# Pairing a minibinder with a strand of a gastropod LTD protein

The surface in question is an extended strand near the N-terminus of a gastropod LTD domain-containing protein, together with the loop that follows it. A 94-residue minibinder lays one of its own strands alongside, joining the two backbones with hydrogen bonds.

Target: MMRGEVSAKTTYQRTANGPVSISEANPEGKFILLENNATGGVRKDMNLDGWKLRRVCDNNTKRPYEYIFRNYILKPNKSVKIFARSLASQAGPNDLVYRDADTWGTGAEVATTLLNEKGEEKASHIQKTNYSQ

Starting binder: GDDEDEDEDENNFVERVIRIRRRGRGRGRGRGRREDELIVNLYPNKLTIELNGEKLPLPITKKQRKKAKKIMNENSSFDDLYKSLEKLIKIFLQ

The predicted pose of the binder on its target:
Amino acid sequence: MMRGEVSAKTTYQRTANGPVSISEANPEGKFILLENNATGGVRKDMNLDGWKLRRVCDNNTKRPYEYIFRNYILKPNKSVKIFARSLASQAGPNDLVYRDADTWGTGAEVATTLLNEKGEEKASHIQKTNYSQ
Amino acid sequence: GDDEDEDEDENNFVERVIRIRRRGRGRGRGRGRREDELIVNLYPNKLTIELNGEKLPLPITKKQRKKAKKIMNENSSFDDLYKSLEKLIKIFLQ
Repeated sequence: MMRGEVSAKTTYQRTANGPVSISEANPEGKFILLENNATGGVRKDMNLDGWKLRRVCDNNTKRPYEYIFRNYILKPNKSVKIFARSLASQAGPNDLVYRDADTWGTGAEVATTLLNEKGEEKASHIQKTNYSQ
Repeated sequence: GDDEDEDEDENNFVERVIRIRRRGRGRGRGRGRREDELIVNLYPNKLTIELNGEKLPLPITKKQRKKAKKIMNENSSFDDLYKSLEKLIKIFLQ
């Protein structure tokens, strides 16, 4: 071993099943950013009506954060931020606001998932931080 | 288990980012302690490494690129790709 102590190791893993992905899940709980990464196809509009963002932080599983999209279409090569309530003033006309809490939460292990209207996972953003010593 | 035999998820992608923070090399008390931060982004056909916000000009080999594509197509573990890059990462932690 060449060198001393790693103080923290954070891994992020993103997955997608389809064109919509979670491009960023802000680690400070400020917003979640979705992007429609459709390529090739001309009309890959993604109707997210009834889709759900779910975020679970560490062992706080009894109170997951959940946001349900209503009448929202995410067009190809477009993105949308869903700001926590405390940051609603930063939301532009094309952004959304999670009004159930002032934060999306924080933690050393945080899972943010996007579910379709049938509850099937279509995207994920998994954050894990391991502290040494 | 049998999902590995079905390629219905051809549009799936996996991206992994490893952020490693290490206690800085401060010479005792000066301008305060800083942690060095190494960020490795492992996106298909793309490998970037940043040290304290600065991208390092590291070429990705054909072997590493093929392994990244294999992981994306076969859902191989992130740890296998990390181990393949571990030598490079250790150089930066030196």

All structures and outcomes here are computed, and none has been confirmed by experiment. Each round edits the running best and is compared with it. Edited residues belong to the binder, and the residues they touch belong to the target. Because edits come in pairs, explanations are inferences.

## The binder's pairing strand

Round 1. Val17 pairs backbones with Tyr12 and rests against it, while Arg22 grazes Arg3 and Glu5 through Ser7. Can we order Val17Ser/Arg22His without worrying about losing binding?

Prediction: No, binding likely drops. No reliable pose emerges. Serine lacks valine's branched side chain, which may help keep the strand extended.

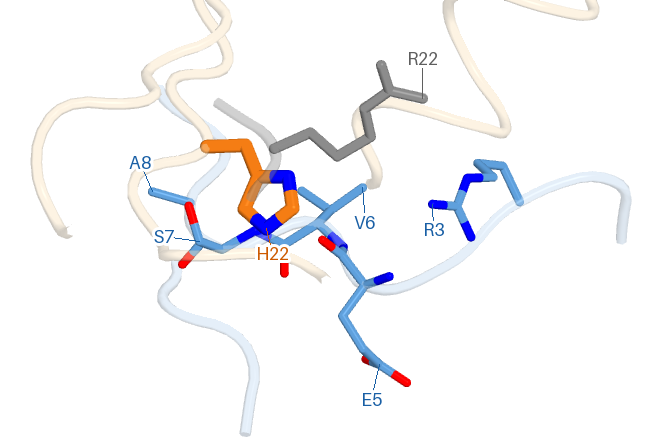
Arg22His overlaid near target Arg3 and Glu5 through Ala8, with the old side chain gray, the new orange and the target's residues blue. These views use one predicted model apiece and draw its polar contacts as dashes; some don't hold up in repeat predictions, and the text doesn't count them.

Round 2. Ile18 lies against Lys9 and Thr11, and Ile20 against Val6. Is Ile18Gln/Ile20Val likely to strengthen binding?

Prediction: No, it probably weakens it. The binder's placement becomes uncertain, perhaps because both edits reduce its nonpolar surface.

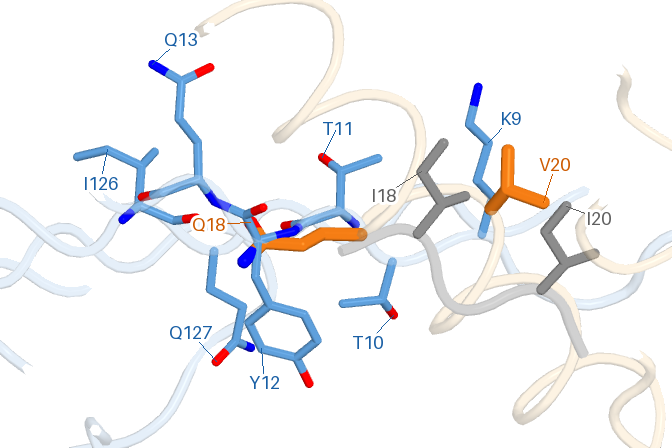
Ile18Gln/Ile20Val overlaid near target Lys9 through Gln13.

Round 3. Phe13 touches Arg14, Ala16 and Ser21 and pairs backbones with Ala16; Val17 meets Tyr12. Is Phe13Ile/Val17Phe tolerated without loss of affinity?

Prediction: No, affinity is lost, and the pose is doubtful. Both positions stay hydrophobic, so shape seems to matter.

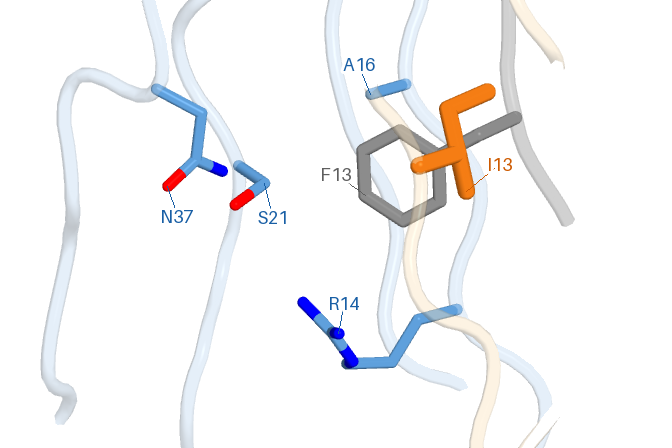
Phe13Ile overlaid near target Arg14, Ala16 and Ser21.

Round 4. Glu15 holds Arg14 through backbone pairing and a salt bridge, while Gln94, at the binder's tail, has no lasting contact. Can we order Glu15Ile/Gln94Thr without risking binding?

Prediction: No, binding likely falls. The model finds no dependable arrangement. Isoleucine suits a strand but cannot offer arginine an opposite charge.

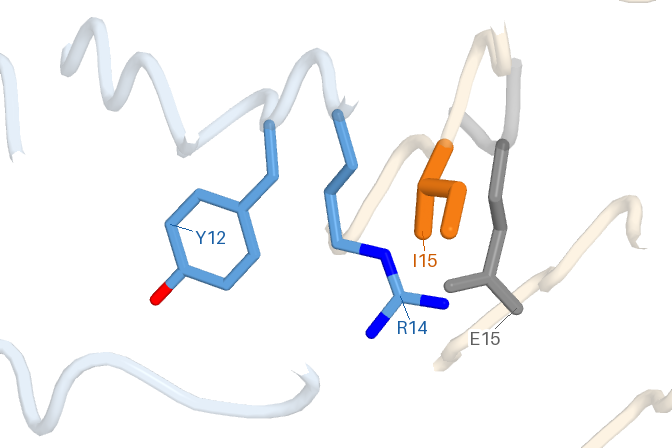
Glu15Ile beside target Tyr12 and Arg14.

Round 5. Phe13 sits against Arg14, Ala16 and Ser21. Arg19 pairs with Thr10, touches Tyr12 and hydrogen-bonds to it. Is Phe13Asp/Arg19Asp likely to tighten binding?

Prediction: No, it probably loosens it. No convincing complex forms. Aspartate is short and a poor strand former, an unlikely substitute for either large side chain.

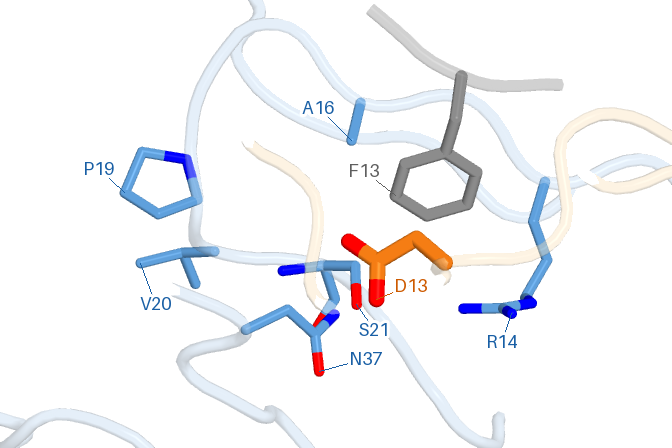
Phe13Asp overlaid near target Arg14, Ala16 and Ser21.

Round 6. Phe13 has the same neighbors, and Arg25, in a loop, just brushes Arg3. Is Phe13Glu/Arg25Glu tolerated without loss of affinity?

Prediction: No, affinity declines, with no trustworthy pose. Acids near target arginines look attractive, but charge may not replace the ring's packing. The starting design remains the running best.

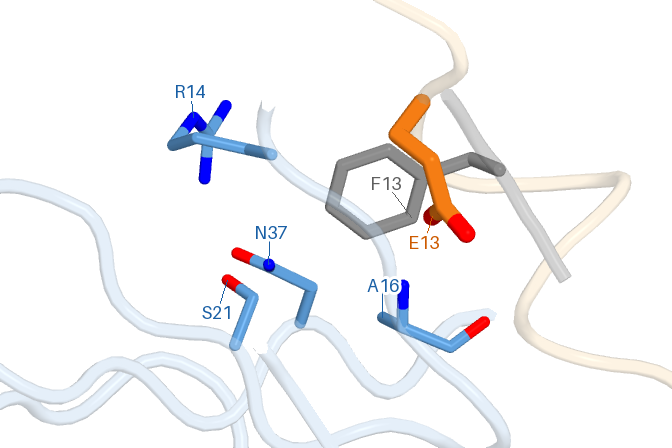
Phe13Glu overlaid near target Arg14, Ala16 and Ser21.

## The two ends of the strand

Round 7. Asn12, in the loop entering the binder's strand, touches Asn17, and Val14 touches Gln13. Can we order Asn12Thr/Val14Tyr without worrying about losing binding?

Prediction: Yes, binding should improve greatly, and this becomes the running best. Thr12 adds a hydrogen bond to Asn17, while Tyr14 makes one to Gln13 and reaches Thr15. Elsewhere, binder Asp9 meets target Gly18 and binder Ser76 bonds to target Lys9, though binder Arg16 loses its bond to Gln13. Either edit, or both, may secure this end of the strand.

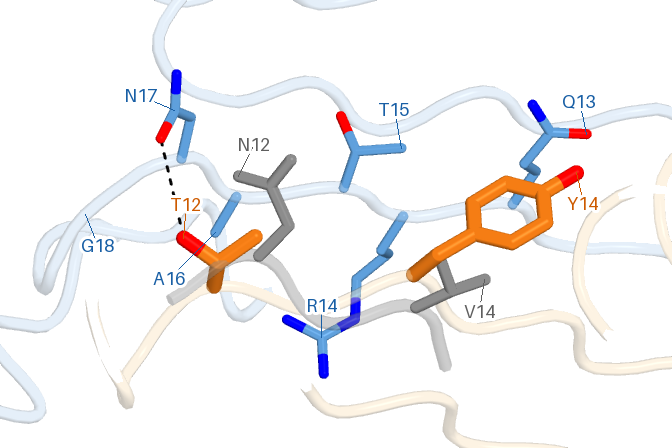
Asn12Thr/Val14Tyr beside target Gln13 through Gly18.

Round 8. At the other end, Arg22 now touches Arg3 and Gly4 and bonds to the Gly4 backbone; Arg25 skims Gly4. Is Arg22Asp/Arg25Lys likely to strengthen binding?

Prediction: No, it probably weakens it. Asp22 only grazes Val6 and Ser7, and Lys25 finds no regular partner. Binder Ile20 loses Val6 and binder Arg21 loses its bonds to Ser7, suggesting that this end frays.

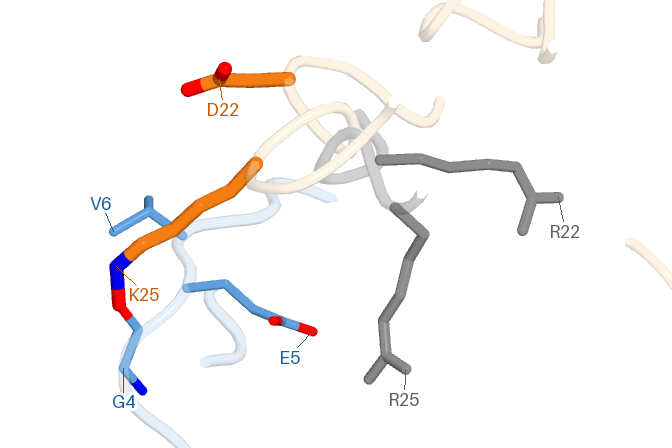
Arg22Asp/Arg25Lys near target Gly4, Glu5 and Val6, with the old binder overlaid.

Round 9. Asp9 leans on Gly18 from its loop, and Val17 still pairs with Tyr12. Is Asp9Arg/Val17Arg tolerated without loss of affinity?

Prediction: No, much affinity is lost, and the docking is unresolved. Added positive charge may be unwelcome along a strand bearing Lys9 and Arg14, and position 17 again loses its compact branch.

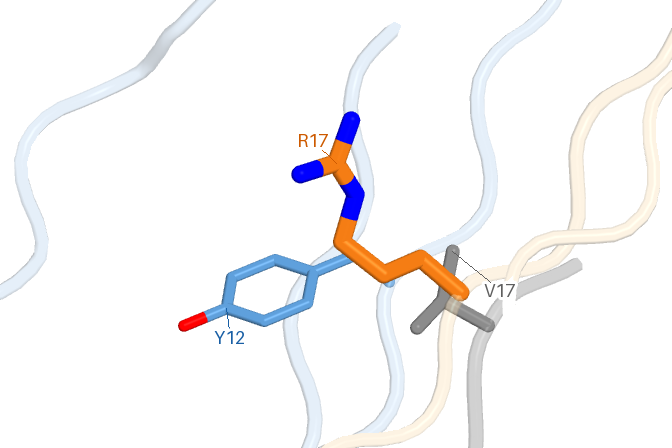
Val17Arg beside target Tyr12.

Round 10. Glu15 bridges to Arg14. Arg23 pairs with Glu5, forms a salt bridge to it, and also contacts Ser7, Ser132 and Gln133. Can we safely order Glu15Asp/Arg23Glu?

Prediction: No, binding likely drops sharply. No reliable pose remains. Aspartate keeps the charge but shortens the reach, while Glu23 would face another acid.

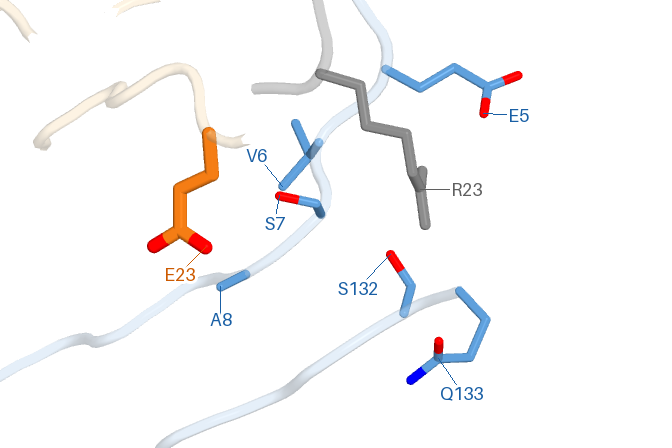
Arg23Glu overlaid near target Glu5, Ser7, Ser132 and Gln133.

## Side chains along the strand

Round 11. Phe13 now spans Arg14, Thr15, Ala16 and Ser21, and Arg19 pairs backbones with Thr10. Is Phe13Trp/Arg19Ser likely to improve binding?

Prediction: No, it probably weakens it considerably. The placement is uncertain. Tryptophan may be too bulky, or serine may support the strand less well.

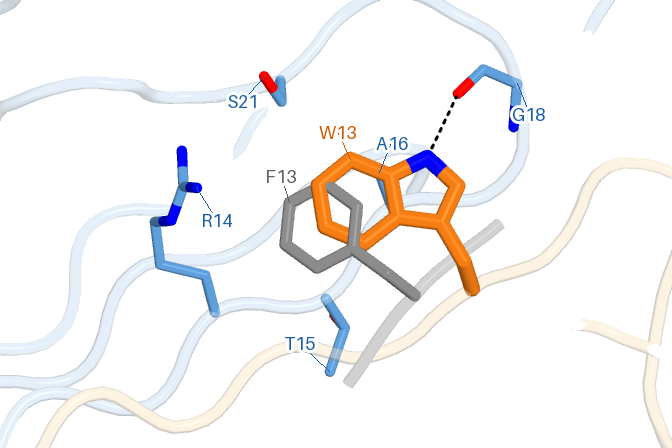
Phe13Trp beside target Arg14, Thr15, Ala16 and Ser21.

Round 12. Tyr14 hydrogen-bonds to Gln13 and touches Thr15, while Ile20 lies against Val6 and Lys9. Is Tyr14Val/Ile20Leu tolerated without loss of affinity?

Prediction: Yes, and affinity even improves, giving a new running best. Val14 keeps only Thr15, Leu20 retains both neighbors, and binder Asn11 gains contact with target Asn37. The tyrosine is evidently dispensable here, which hints that Thr12 mattered in round 7. The contacts do not clearly explain this gain.

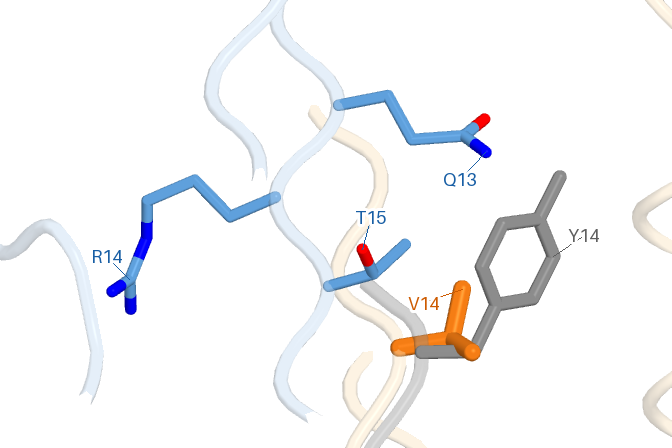
Tyr14Val beside target Gln13, Arg14 and Thr15.

Round 13. Thr12 touches Asn17 and hydrogen-bonds to the Gly18 backbone; Val14 touches Thr15. Can we order Thr12Ile/Val14Asn without worrying about losing binding?

Prediction: No, binding likely falls steeply, with no settled pose. Isoleucine lacks threonine's hydroxyl, and asparagine favors strands less than valine or tyrosine does.

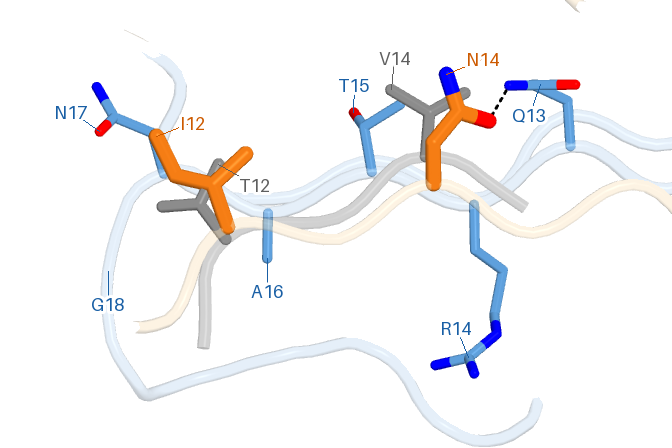
Thr12Ile/Val14Asn beside target Gln13 through Gly18.

Round 14. Glu15 keeps its salt bridge with Arg14, and Leu20 covers Val6 and Lys9. Is Glu15Tyr/Leu20Val likely to strengthen binding?

Prediction: No, it probably weakens it greatly. The model cannot place the binder with confidence. Tyrosine gives up the charge pairing, and valine may be too short.

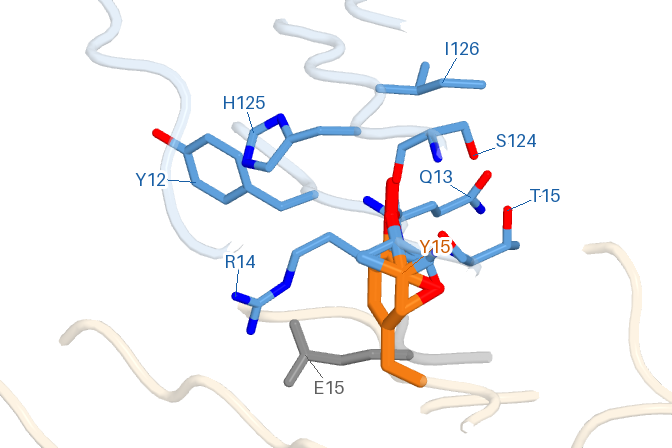
Glu15Tyr beside target Tyr12 through Thr15.

Round 15. Leu20 meets Val6 and Lys9, while Arg22 touches Gly4 and bonds to its backbone. Is Leu20Asn/Arg22Tyr tolerated without loss of affinity?

Prediction: No, the loss is large and the pose doubtful. Asparagine puts a polar group against nonpolar neighbors, and tyrosine may not reproduce arginine's flexible reach.

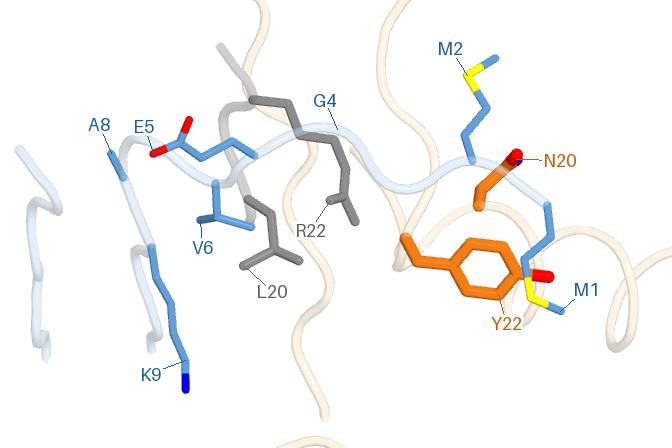
Leu20Asn/Arg22Tyr overlaid near target Gly4, Val6 and Lys9.

## The strand's middle and its flanks

Round 16. Arg16 hydrogen-bonds to Gln13, and Arg21 pairs backbones with Ser7 and Ala8. Can we order Arg16Glu/Arg21Lys without risking binding?

Prediction: No, binding likely drops a long way. No convincing complex forms. Lysine could in principle keep the backbone bonds, so the charge reversal is the likelier cause, though it is not tested alone.

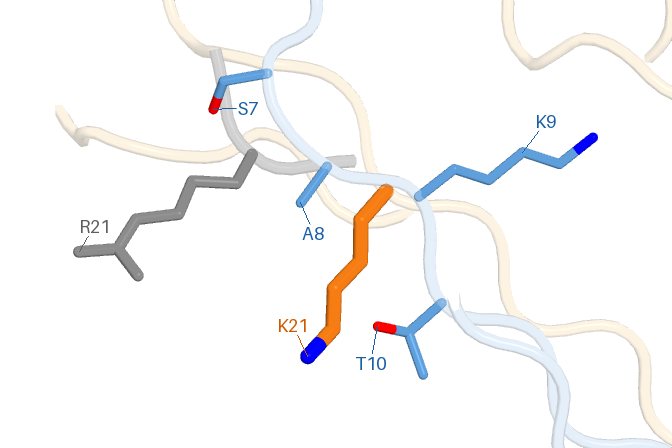
Arg21Lys overlaid near target Ser7 through Thr10.

Round 17. Phe13 rests on Arg14 through Ala16 and on Ser21, and Arg22 bonds to Gly4. Is Phe13Tyr/Arg22Ala likely to tighten binding?

Prediction: No, it probably loosens it markedly, leaving no dependable pose. An extra hydroxyl may not fit the ring's site, or alanine may release the strand's far end.

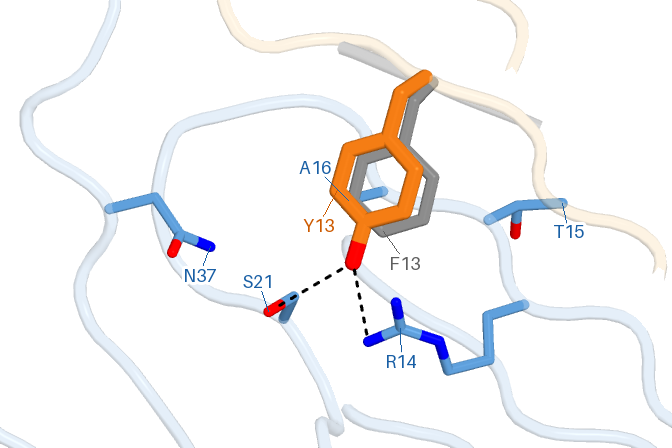
Phe13Tyr beside target Arg14, Thr15, Ala16 and Ser21.

Round 18. Val17 pairs with Tyr12 and lies against it, while Asn41, on the binder's second strand, has no lasting contact. Is Val17Thr/Asn41Thr tolerated without loss of affinity?

Prediction: Yes, and affinity even improves, so both edits join the running best. Thr17 keeps valine's contacts, and Thr41 stays off the target. Binder Arg19 regains its packing on Tyr12 and binder Asp79 bonds to target Lys9, while contacts with target Val6, Thr11 and Thr15 thin out. Unlike serine, phenylalanine or arginine, threonine preserves valine's branched shape, and it may also steady the second strand.

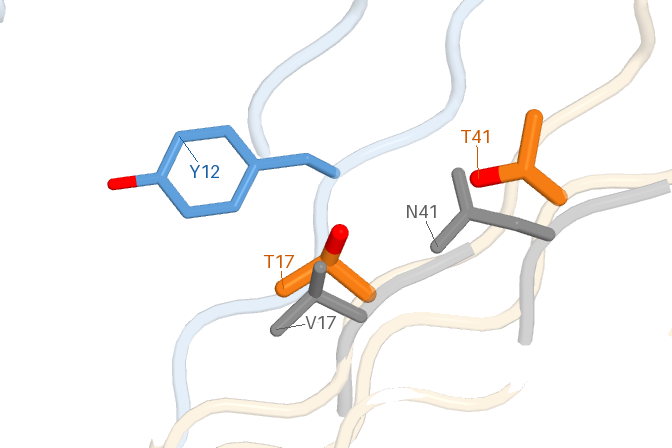
Val17Thr/Asn41Thr, with target Tyr12.

Round 19. Arg16 lies against Gln13, and Ile18 against Lys9. Can we order Arg16Gln/Ile18Gln without worrying about losing binding?

Prediction: No, binding likely drops sharply, and the placement is unresolved. As in round 2, glutamine at 18 may pack poorly against lysine's carbon chain, though losing Arg16 could also matter.

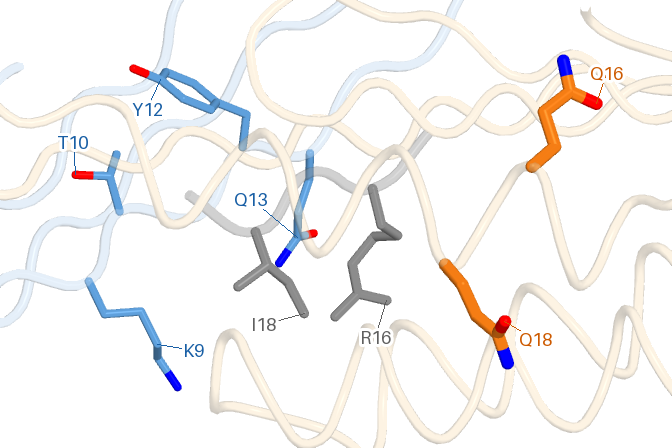
Arg16Gln/Ile18Gln overlaid near target Lys9, Thr10, Tyr12 and Gln13.

## What this target wants

The best design overall comes from round 18 and carries Asn12Thr/Val17Thr/Ile20Leu/Asn41Thr. Its interface is modelled with confidence, and it is predicted to bind far better than the start.

Final binder: GDDEDEDEDENTFVERTIRLRRRGRGRGRGRGRREDELIVTLYPNKLTIELNGEKLPLPITKKQRKKAKKIMNENSSFDDLYKSLEKLIKIFLQ

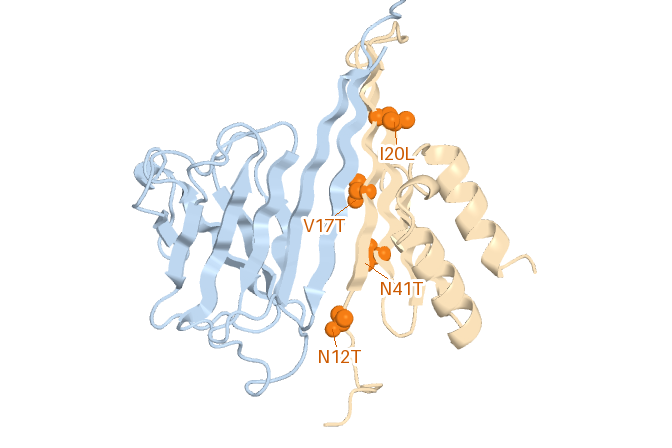
The final complex, with the target pale blue, the binder pale orange and side chains that differ from the start as orange spheres.

The predictions favor a continuous strand in which binder positions 13, 15, 17, 19 and 21 pair with target Ala16, Arg14, Tyr12, Thr10 and Ala8. They favor phenylalanine at 13, glutamate at 15 for the salt bridge, a small branched residue at 17, and arginine at 19 beside target Tyr12.

Around that core, they favor threonine at binder position 12 to bond with the target's loop, valine or tyrosine at 14, and isoleucine at 18 and leucine at 20 against target Lys9. The binder's arginines at 16 and 21 to 23 seem worth keeping, although 22 and 23 make no steady contact in the final model.

Subject to the caution that no edit is tested alone, the predictions argue against replacing binder Phe13 or Glu15, even with close relatives. They also disfavor bulky or unbranched residues at 17, polar ones at 18 or 20, shortening 20 to valine, and swapping the strand's arginines for acids.